Edits to a minibinder against a peptidase C39 domain

The starting design was a minibinder of 75 residues, with three helices and two strands, set against a peptidase C39 domain-containing protein from a viral metagenome. Nothing here was measured: the structures were predicted, and each effect reflects a computed assessment of the interface.

Target sequence: MKLFRELIQPTCNTCLLTCLAMITGRSVRYVRKVFKGKGIPTPTVAQTIPFLVEHGVYLALWIDMGGEKLRVKDKLILTLNIKNRPALLVVYINDTVTHAVIWDGKRVLDPDGDLKKPKRLSSYKVIEYWPIILSDKIYNKLIKGRKK

Starting binder sequence: MITIKEFFKSMSDEQLEELIQLFLDAVKNLKDSGPKLGVVLVNPDGEPEIVPVDADNPKEVFKKFVKQFGENKEQ

Modelled complex:
């Protein structure tokens, strides 16, 4: 069973909000309305944390990965067990443009609608690593019964 | 509405242990000039902030983090 719902961003500047929708089971439209109403229509990851907590999702740790590719041989990747933990990743799509994607523990959920096929985790140059922690009690209660 | 304090109260002992272990594993991989690590706090105004982890005393930073959200937020 998929942990998160795969979604495509409506515009290039909504990658993070689309990631929030993937994690929380909300529509992208709902998430955009929430942050527009807060006066931060393009929030930072940190600014999304109260919204995520309300949905049983917590970003407890922030790790600066330096914009390097995640590789299987990297001691940090092995020690943190990154391959088996869901995470929100801030990555480069080129040398200057940043982008948000979700690692669900098995595959990358990339909101970029121009991709022909999903990229492997090892293909991304990762700037920030935010492991995702779920309150099973709250998360499962909130996402039960939600439809696509 | 669910606060971070309520979130932590809703976690199982197993999940809290996983969070602690993740923090400890991250600290073990800090380098002198390597990646930075921070824990996320929500201040009394409801705004999140990243608190950097001090390499000298990482367990104490984590204990303060958990205590602040579990015990002290009730006030």
């Amino acid at each position: 069973m998929k942990l998160f719902r795969e979604l495509i961003q409506p515009t290039c500047n909504t990658c993070l909000l689309t990631c929030l929708a993937m994690i929380t089971g909300r529509s992208v439209r709902y998430v955009r309305k929430v942050f527009k109403g807060k006066g931060i229509p393009t929030p930072t990851v940190a600014q999304t944390i109260p919204f995520l907590v309300e949905h049983g999702v917590y970003l407890a740790l922030w790790i600066d990965m330096g914009g390097e590719k995640l590789r299987v041989k990297d001691k940090l990747i092995l020690t943190l067990n990154i391959k088996n933990r869901p995470a929100l990743l801030v990555v480069y799509i080129n040398d200057t443009v940043t982008h948000a994607v979700i690692w669900d523990g098995k595959r990358v959920l990339d909101p970029d609608g121009d991709l022909k096929k999903p990229k492997r985790l090892s293909s991304y140059k990762v700037i920030e690593y935010w492991p995702i922690i779920l309150s099973d009690k709250i998360y499962n209660k909130l996402i039960k019964g939600r439809k696509k | 509405m669910i606060t971070i304090k309520e979130f932590f109260k809703s976690m199982s002992d197993e999940q809290l242990e996983e969070l602690i272990q993740l923090f400890l594993d991250a600290v073990k991989n800090l380098k002198d000039s390597g990646p930075k690590l921070g824990v996320v706090l929500v201040n009394p105004d409801g705004e999140p902030e990243i608190v950097p982890v001090d390499a000298d005393n990482p367990k104490e930073v984590f204990k303060k983090f958990v205590k602040q959200f579990g015990e002290n937020k009730e006030q």

The binder's first strand paired with a target strand, its Lys36, Gly38 and Val40 making backbone hydrogen bonds to the target's Asp64, Trp62 and Ala60. Its first helix laid Ile4, Phe7 and Phe8 around the target's Tyr58, while its second helix ran past the target's Leu134, Leu61 and Thr79. From its second strand, Pro48 and Ile50 reached the target's Pro50 and Trp62 respectively. Every step edited a binder residue in the running best, which at first was this design.

The first step changed Gly38 to Arg, and the predicted effect was strongly negative. Gly38, in the first strand, had shared a backbone hydrogen bond with the target's Trp62. The variant could not be placed reliably, so its contacts were unknown. Plausibly, the closely paired strands left no room for a long, charged side chain.

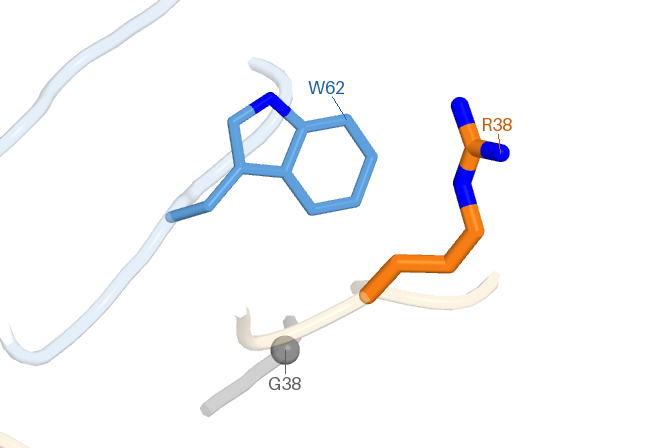
Gly38 to Arg beside the target's Trp62, with the variant laid onto the earlier pose, the old residue in gray, the new in orange and the target in blue. Here and below, any dashes link polar atoms that lie close in one sampled model; a bond that most other predictions lack is treated as absent in the text.

Ile4 to Leu, in the first helix, had an essentially neutral predicted effect. Isoleucine had rested against the target's Val53 and Tyr58, whereas leucine kept only Val53. The binder's Phe65 also left Tyr58. This position apparently accepted either hydrophobic shape, and the edit was not carried forward.

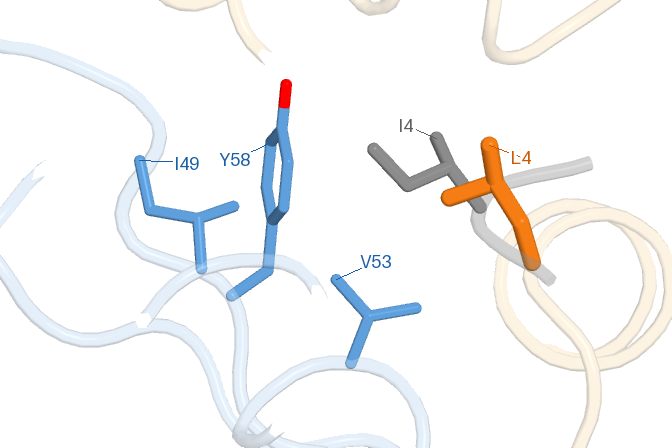
Ile4 to Leu, with the target's Ile49, Val53 and Tyr58.

Changing Val40 to Ala also made little predicted difference. Valine had sat against the target's Ile49, Ala60 and Trp130, with backbone hydrogen bonds to Tyr58 and Ala60, while alanine merely grazed Ala60. The binder's Phe23 gained contact with the target's Leu61, but the contacts did not readily explain why so much loss was tolerated. Valine stayed.

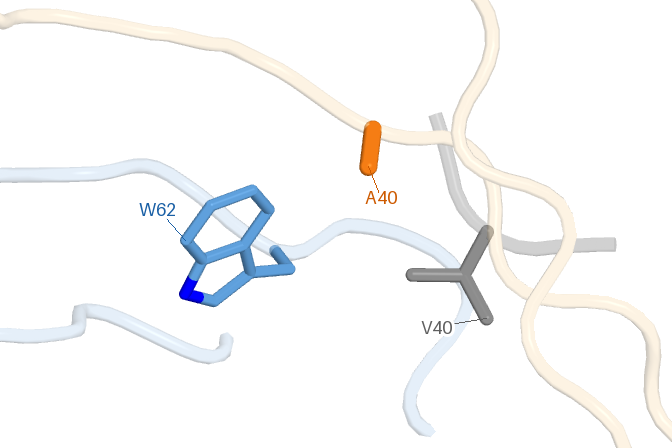
Val40 to Ala near the target's Trp62, with the old binder laid onto the new pose.

Pro48 to Gly, in the second strand, had a positive predicted effect. Proline had pressed against the target's Ala46 and Pro50, and glycine only brushed these and Ile49. The gains came at the binder's amino terminus: Met1 reached the target's His55, while Ile2 met Leu142 and formed a backbone hydrogen bond with Glu54. Removing the rigid ring may have let the binder settle differently. This variant became the running best.

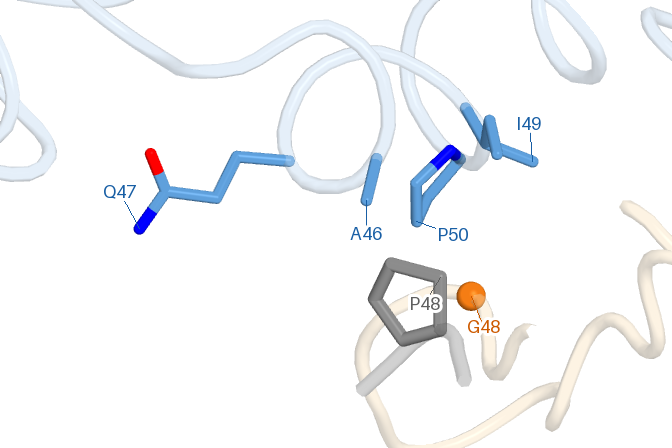
Pro48 to Gly, with the target's Ala46, Gln47, Ile49 and Pro50.

The next step took Val40 to Pro, with a large negative predicted effect. Proline retained most of valine's hydrophobic neighbours on the target but lost Tyr58 and the backbone hydrogen bonds to Tyr58 and Ala60. Proline has no amide hydrogen to donate, yet alanine had lost those bonds harmlessly in the earlier design. The ring's distortion of the strand was therefore a likelier cause than the missing bonds alone.

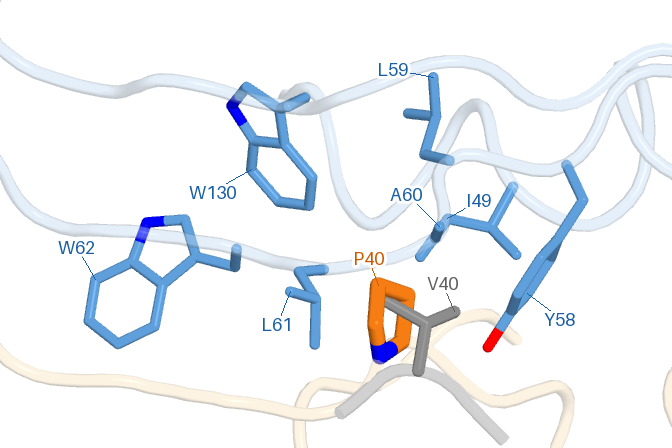
Val40 to Pro, with the target's Ile49, Tyr58 to Trp62, and Trp130.

For Val42 to Ala, the predicted effect was sharply negative. Valine, farther along the first strand, had leaned on the target's Tyr58, and alanine made only a faint contact with Ile49. The binder's Met1 and Ile2 also gave up their recent gains. The branched side chain probably filled space beside the aromatic ring that a methyl group could not.

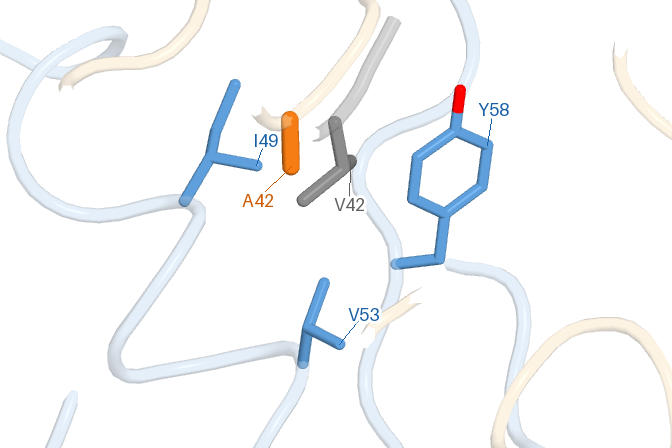
Val42 to Ala, with the target's Ile49, Val53 and Tyr58.

Pro35 to Ile, in the loop before the first strand, gave a positive predicted effect. Proline had scarcely reached the target's Asp64 and Leu76. Isoleucine nestled against the target's Ile63 and Leu76, and the binder's neighbouring Lys36 added packing against Asp64. A branched hydrocarbon seemed well suited to this nonpolar patch. The running best now carried both Gly48 and Ile35.

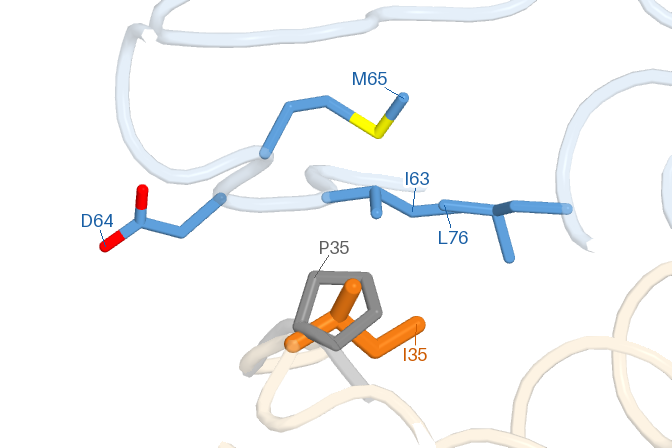
Pro35 to Ile, with the target's Ile63, Asp64, Met65 and Leu76.

With Ile2 to Met, the predicted effect was negligible. Methionine kept both the packing and the backbone hydrogen bond with the target's Glu54, but let go of Ile138 and Leu142. This suggested that those hydrophobic contacts at the binder's tip were dispensable. The running best kept isoleucine.

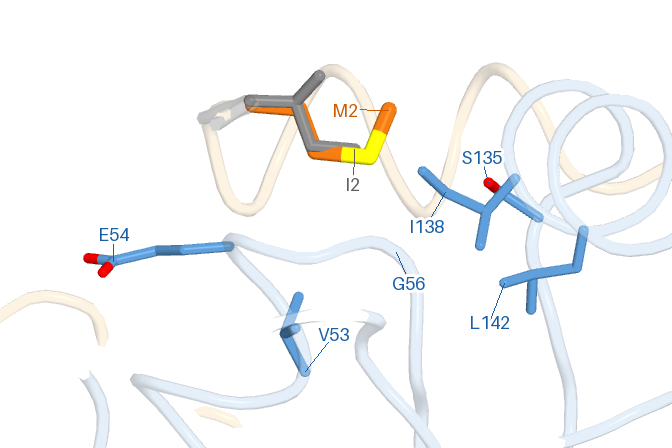
Ile2 to Met, with the target's Glu54, Ile138 and Leu142 among the residues drawn.

Val40 to Pro was then tried on the design carrying Ile35, and its predicted effect was again strongly negative. As before, proline kept much of the packing but lost the backbone bonds to the target's Tyr58 and Ala60. A new salt bridge from the binder's Glu18 to the target's Arg85 did not compensate. The repeat supported the idea that this strand accommodated proline poorly.

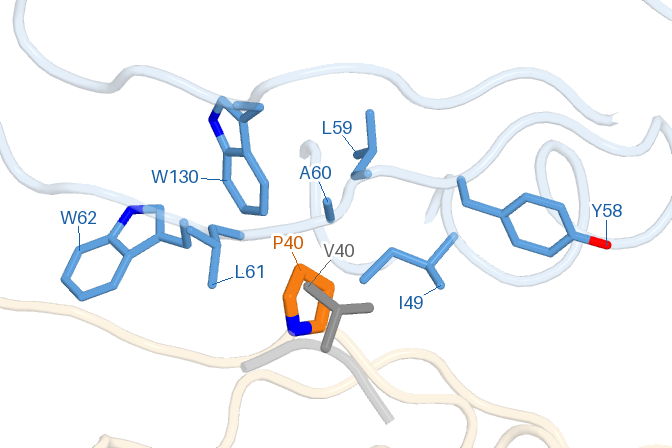
Val40 to Pro in the Ile35 design, with the target's Ile49, Tyr58 to Trp62, and Trp130.

A negative predicted effect followed from Leu37 to Ala. From the first strand, leucine had covered the target's Leu61 and Ile63, while alanine only skimmed Trp62 and Ile63. In the binder's second helix, Leu19 and Leu22 lost the target's Ala60 and Leu80 respectively. Shortening the side chain probably left the hydrophobic face of the target strand less well covered.

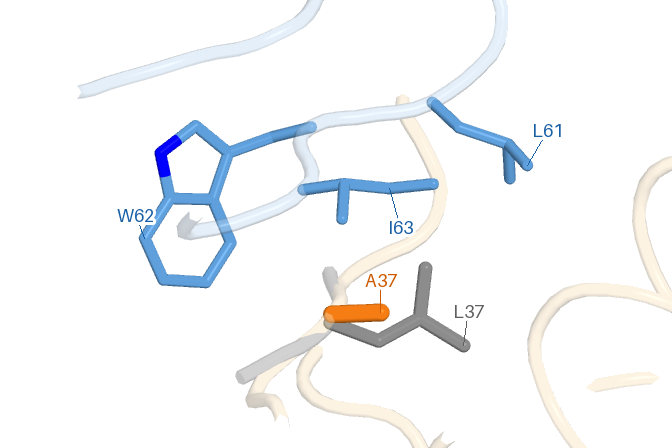
Leu37 to Ala, with the target's Leu61, Trp62 and Ile63.

Ser33 to Arg had a large negative predicted effect. This loop serine had lain just within reach of the target's Leu76, and arginine found no lasting partner. Nearby, the binder's Ile35 lost the target's Ile63, although its Leu30 picked that residue up. The bulky, charged side chain may have rearranged the loop, since serine itself had offered little contact to lose.

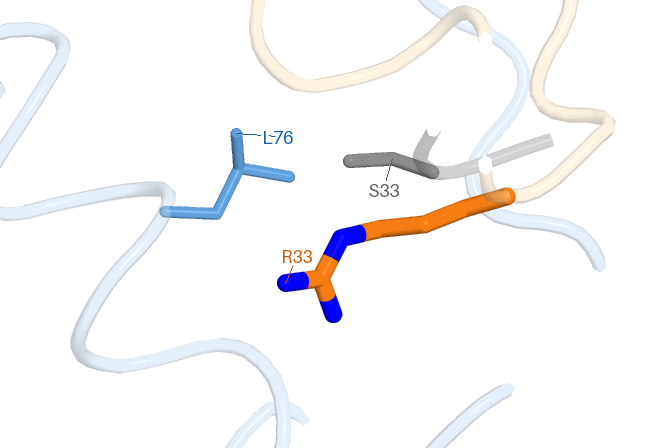
Ser33 to Arg, with the target's Leu76.

When the edit was Phe7 to Tyr, the predicted effect was heavily negative. Phenylalanine, in the first helix, had fitted among the target's Val53, Gly56, Tyr58 and Ser135. No trustworthy arrangement emerged for the variant, so any explanation was tentative. Tyrosine adds only a hydroxyl, but in a snug site that group can clash or be buried without a hydrogen bonding partner.

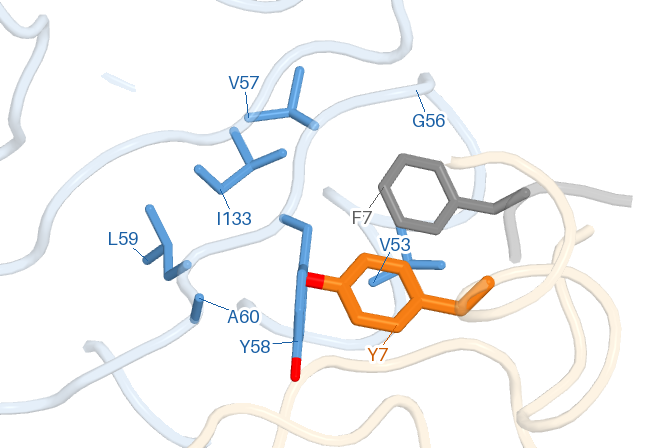
Phe7 to Tyr, with the variant laid onto the earlier pose and the target's Val53, Gly56, Tyr58 and Ile133 among the residues drawn.

Ile50 to Leu, in the second strand, was strongly negative in its predicted effect. Both side chains touched the target's Trp62 and Trp130, but only isoleucine reached Ala46. The binder's Val40 also lost the target's Leu59 and Leu61. Isoleucine branches next to the backbone and favors strands, so its shape may have supported the packing of the adjacent strand as well as its own.

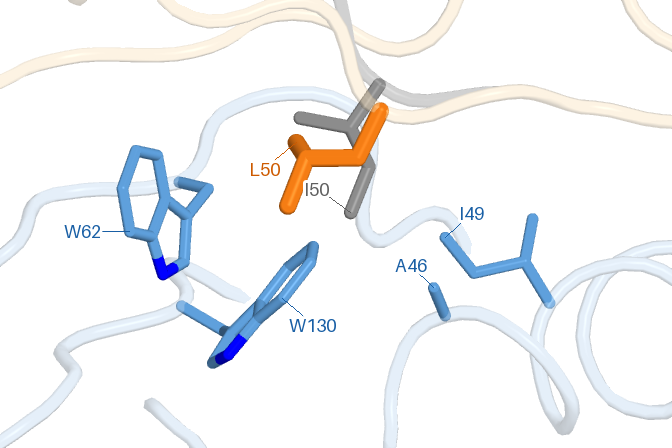
Ile50 to Leu, with the target's Ala46, Ile49, Trp62 and Trp130.

The following step, Phe8 to Glu, produced a large negative predicted effect. The phenylalanine ring in the first helix had lain against the target's Tyr58, whereas glutamate held no consistent contact. The binder's Met1 also lost the target's His55, and its Ile2 the bond to Glu54. A carboxylate, which prefers water, was presumably a poor substitute for aromatic packing.

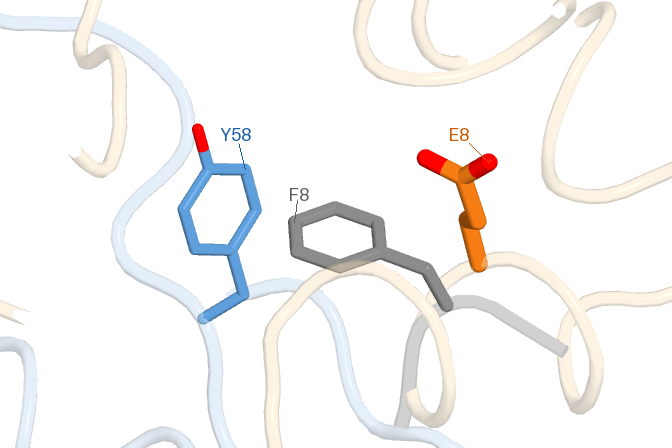
Phe8 to Glu, with the target's Tyr58.

Replacing Asp25 with Tyr in the second helix gave a strongly negative prediction. Aspartate had lightly touched the target's Thr79 and Leu80, and the larger tyrosine only grazed Thr79. Meanwhile the binder's Ile35 lost the target's Ile63, and its Leu37 and Val39 lost Leu61. The added bulk seemed to disturb the strand's packing without earning any of its own.

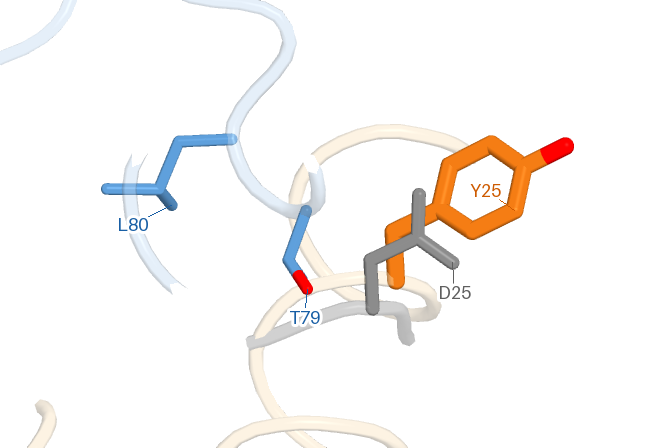
Asp25 to Tyr, with the target's Thr79 and Leu80.

Phe23 to Ile, in the same helix, had a strongly negative predicted effect. Isoleucine actually made firmer contact with the target's Leu61 than phenylalanine had, so the local contacts did not explain the result. The binder's Leu19 lost the target's Ala60, and its amino terminus loosened. Perhaps the ring had mainly supported the binder's own fold.

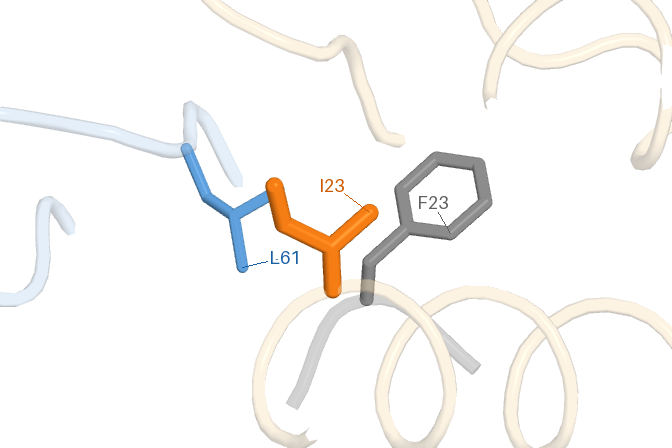
Phe23 to Ile, with the target's Leu61.

For Asp32 to Gln, the predicted effect was large and negative. The loop aspartate had been at the edge of contact with the target's Lys75, and glutamine settled against nothing on the target. Farther away, the binder's Val40 lost the target's Tyr58. Removing a negative charge near lysine may have mattered, though so faint a contact hardly accounted for the size of the effect.

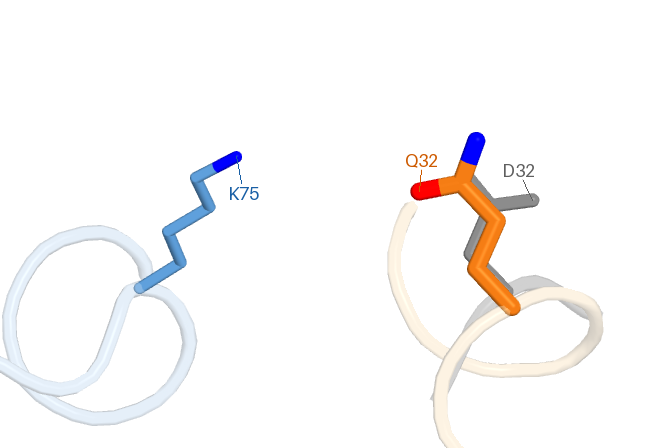
Asp32 to Gln, with the target's Lys75.

Gln68 to Glu, in the third helix, brought a severe negative predicted effect. Glutamine had formed a hydrogen bond with the target's Tyr58, and the variant's position on the target was too uncertain to interpret. Glutamate is similar in size but charged, and lacks the amide's hydrogen bond donor. Either difference could have been costly beside the hydrophobic residues gathered around that ring.

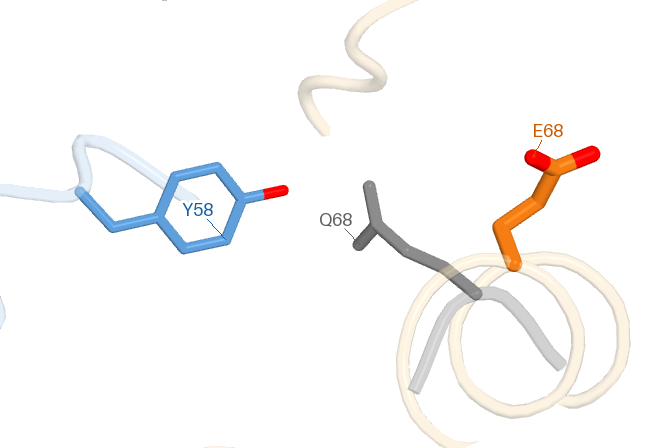
Gln68 to Glu, with the variant's site beside the target's Tyr58.

Gln15 to Met, early in the second helix, had a negative predicted effect. Glutamine had made hydrogen bonds to the backbone of the target's Leu134 and Asp136, along with a further bond to Asp136. Methionine simply rested against Ser135. Its nonpolar side chain could not reproduce those bonds, which probably explained the decline.

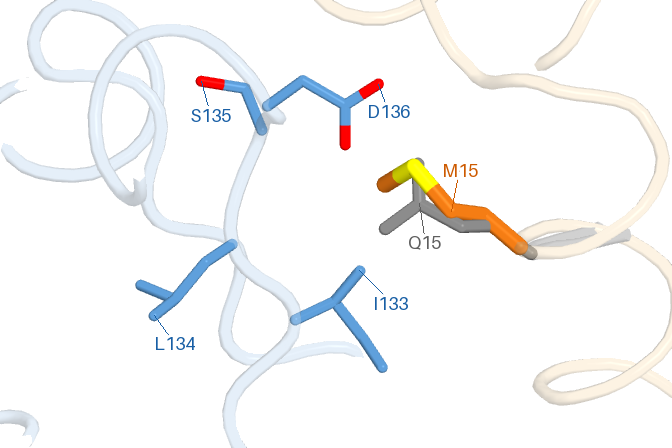
Gln15 to Met, with the target's Ile133, Leu134, Ser135 and Asp136.

The best design overall carried Pro48 to Gly and Pro35 to Ile. Its interface was modelled with confidence, and the predicted effect relative to the start was large and positive.

Final binder sequence: MITIKEFFKSMSDEQLEELIQLFLDAVKNLKDSGIKLGVVLVNPDGEGEIVPVDADNPKEVFKKFVKQFGENKEQ

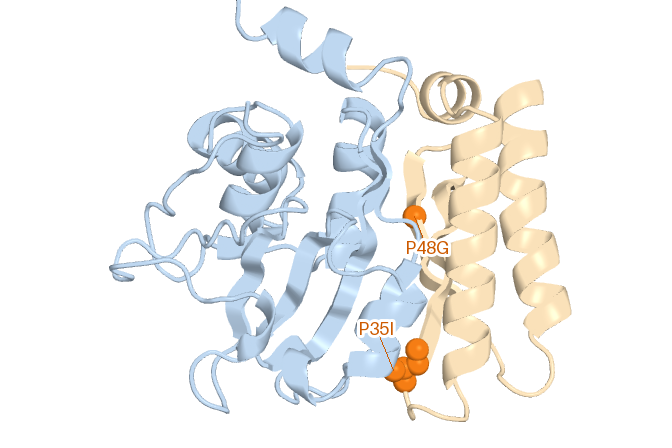
The final complex, with the target in pale blue, the binder in pale orange and the changed residues, Ile35 and Gly48, as orange spheres.

For this target, the predictions favored a binder strand paired along the target's Ala60 to Asp64, with glycine at binder position 38 and no proline at 40. They favored branched hydrophobic side chains around that pairing: the binder's Ile35 and Leu37 over the target's Leu61, Ile63 and Leu76, and its Ile50 against Trp62 and Trp130. The target's Tyr58 was best served by the binder's Phe7, Phe8 and Val42, with the neutral amide of Gln68 alongside. Another amide, the binder's Gln15, suited the polar groups at the target's Leu134 and Asp136.

The predictions also preferred glycine to proline at binder position 48, and allowed conservative hydrophobic swaps at 2 and 4. They argued against introducing acidic side chains beside the target's Tyr58, adding a hydroxyl at binder position 7, or shortening 37 and 42. They likewise favored keeping the binder's Phe23, Asp25, Asp32 and Ser33, where larger or differently shaped substitutes fared poorly even though the original residues had hardly met the target.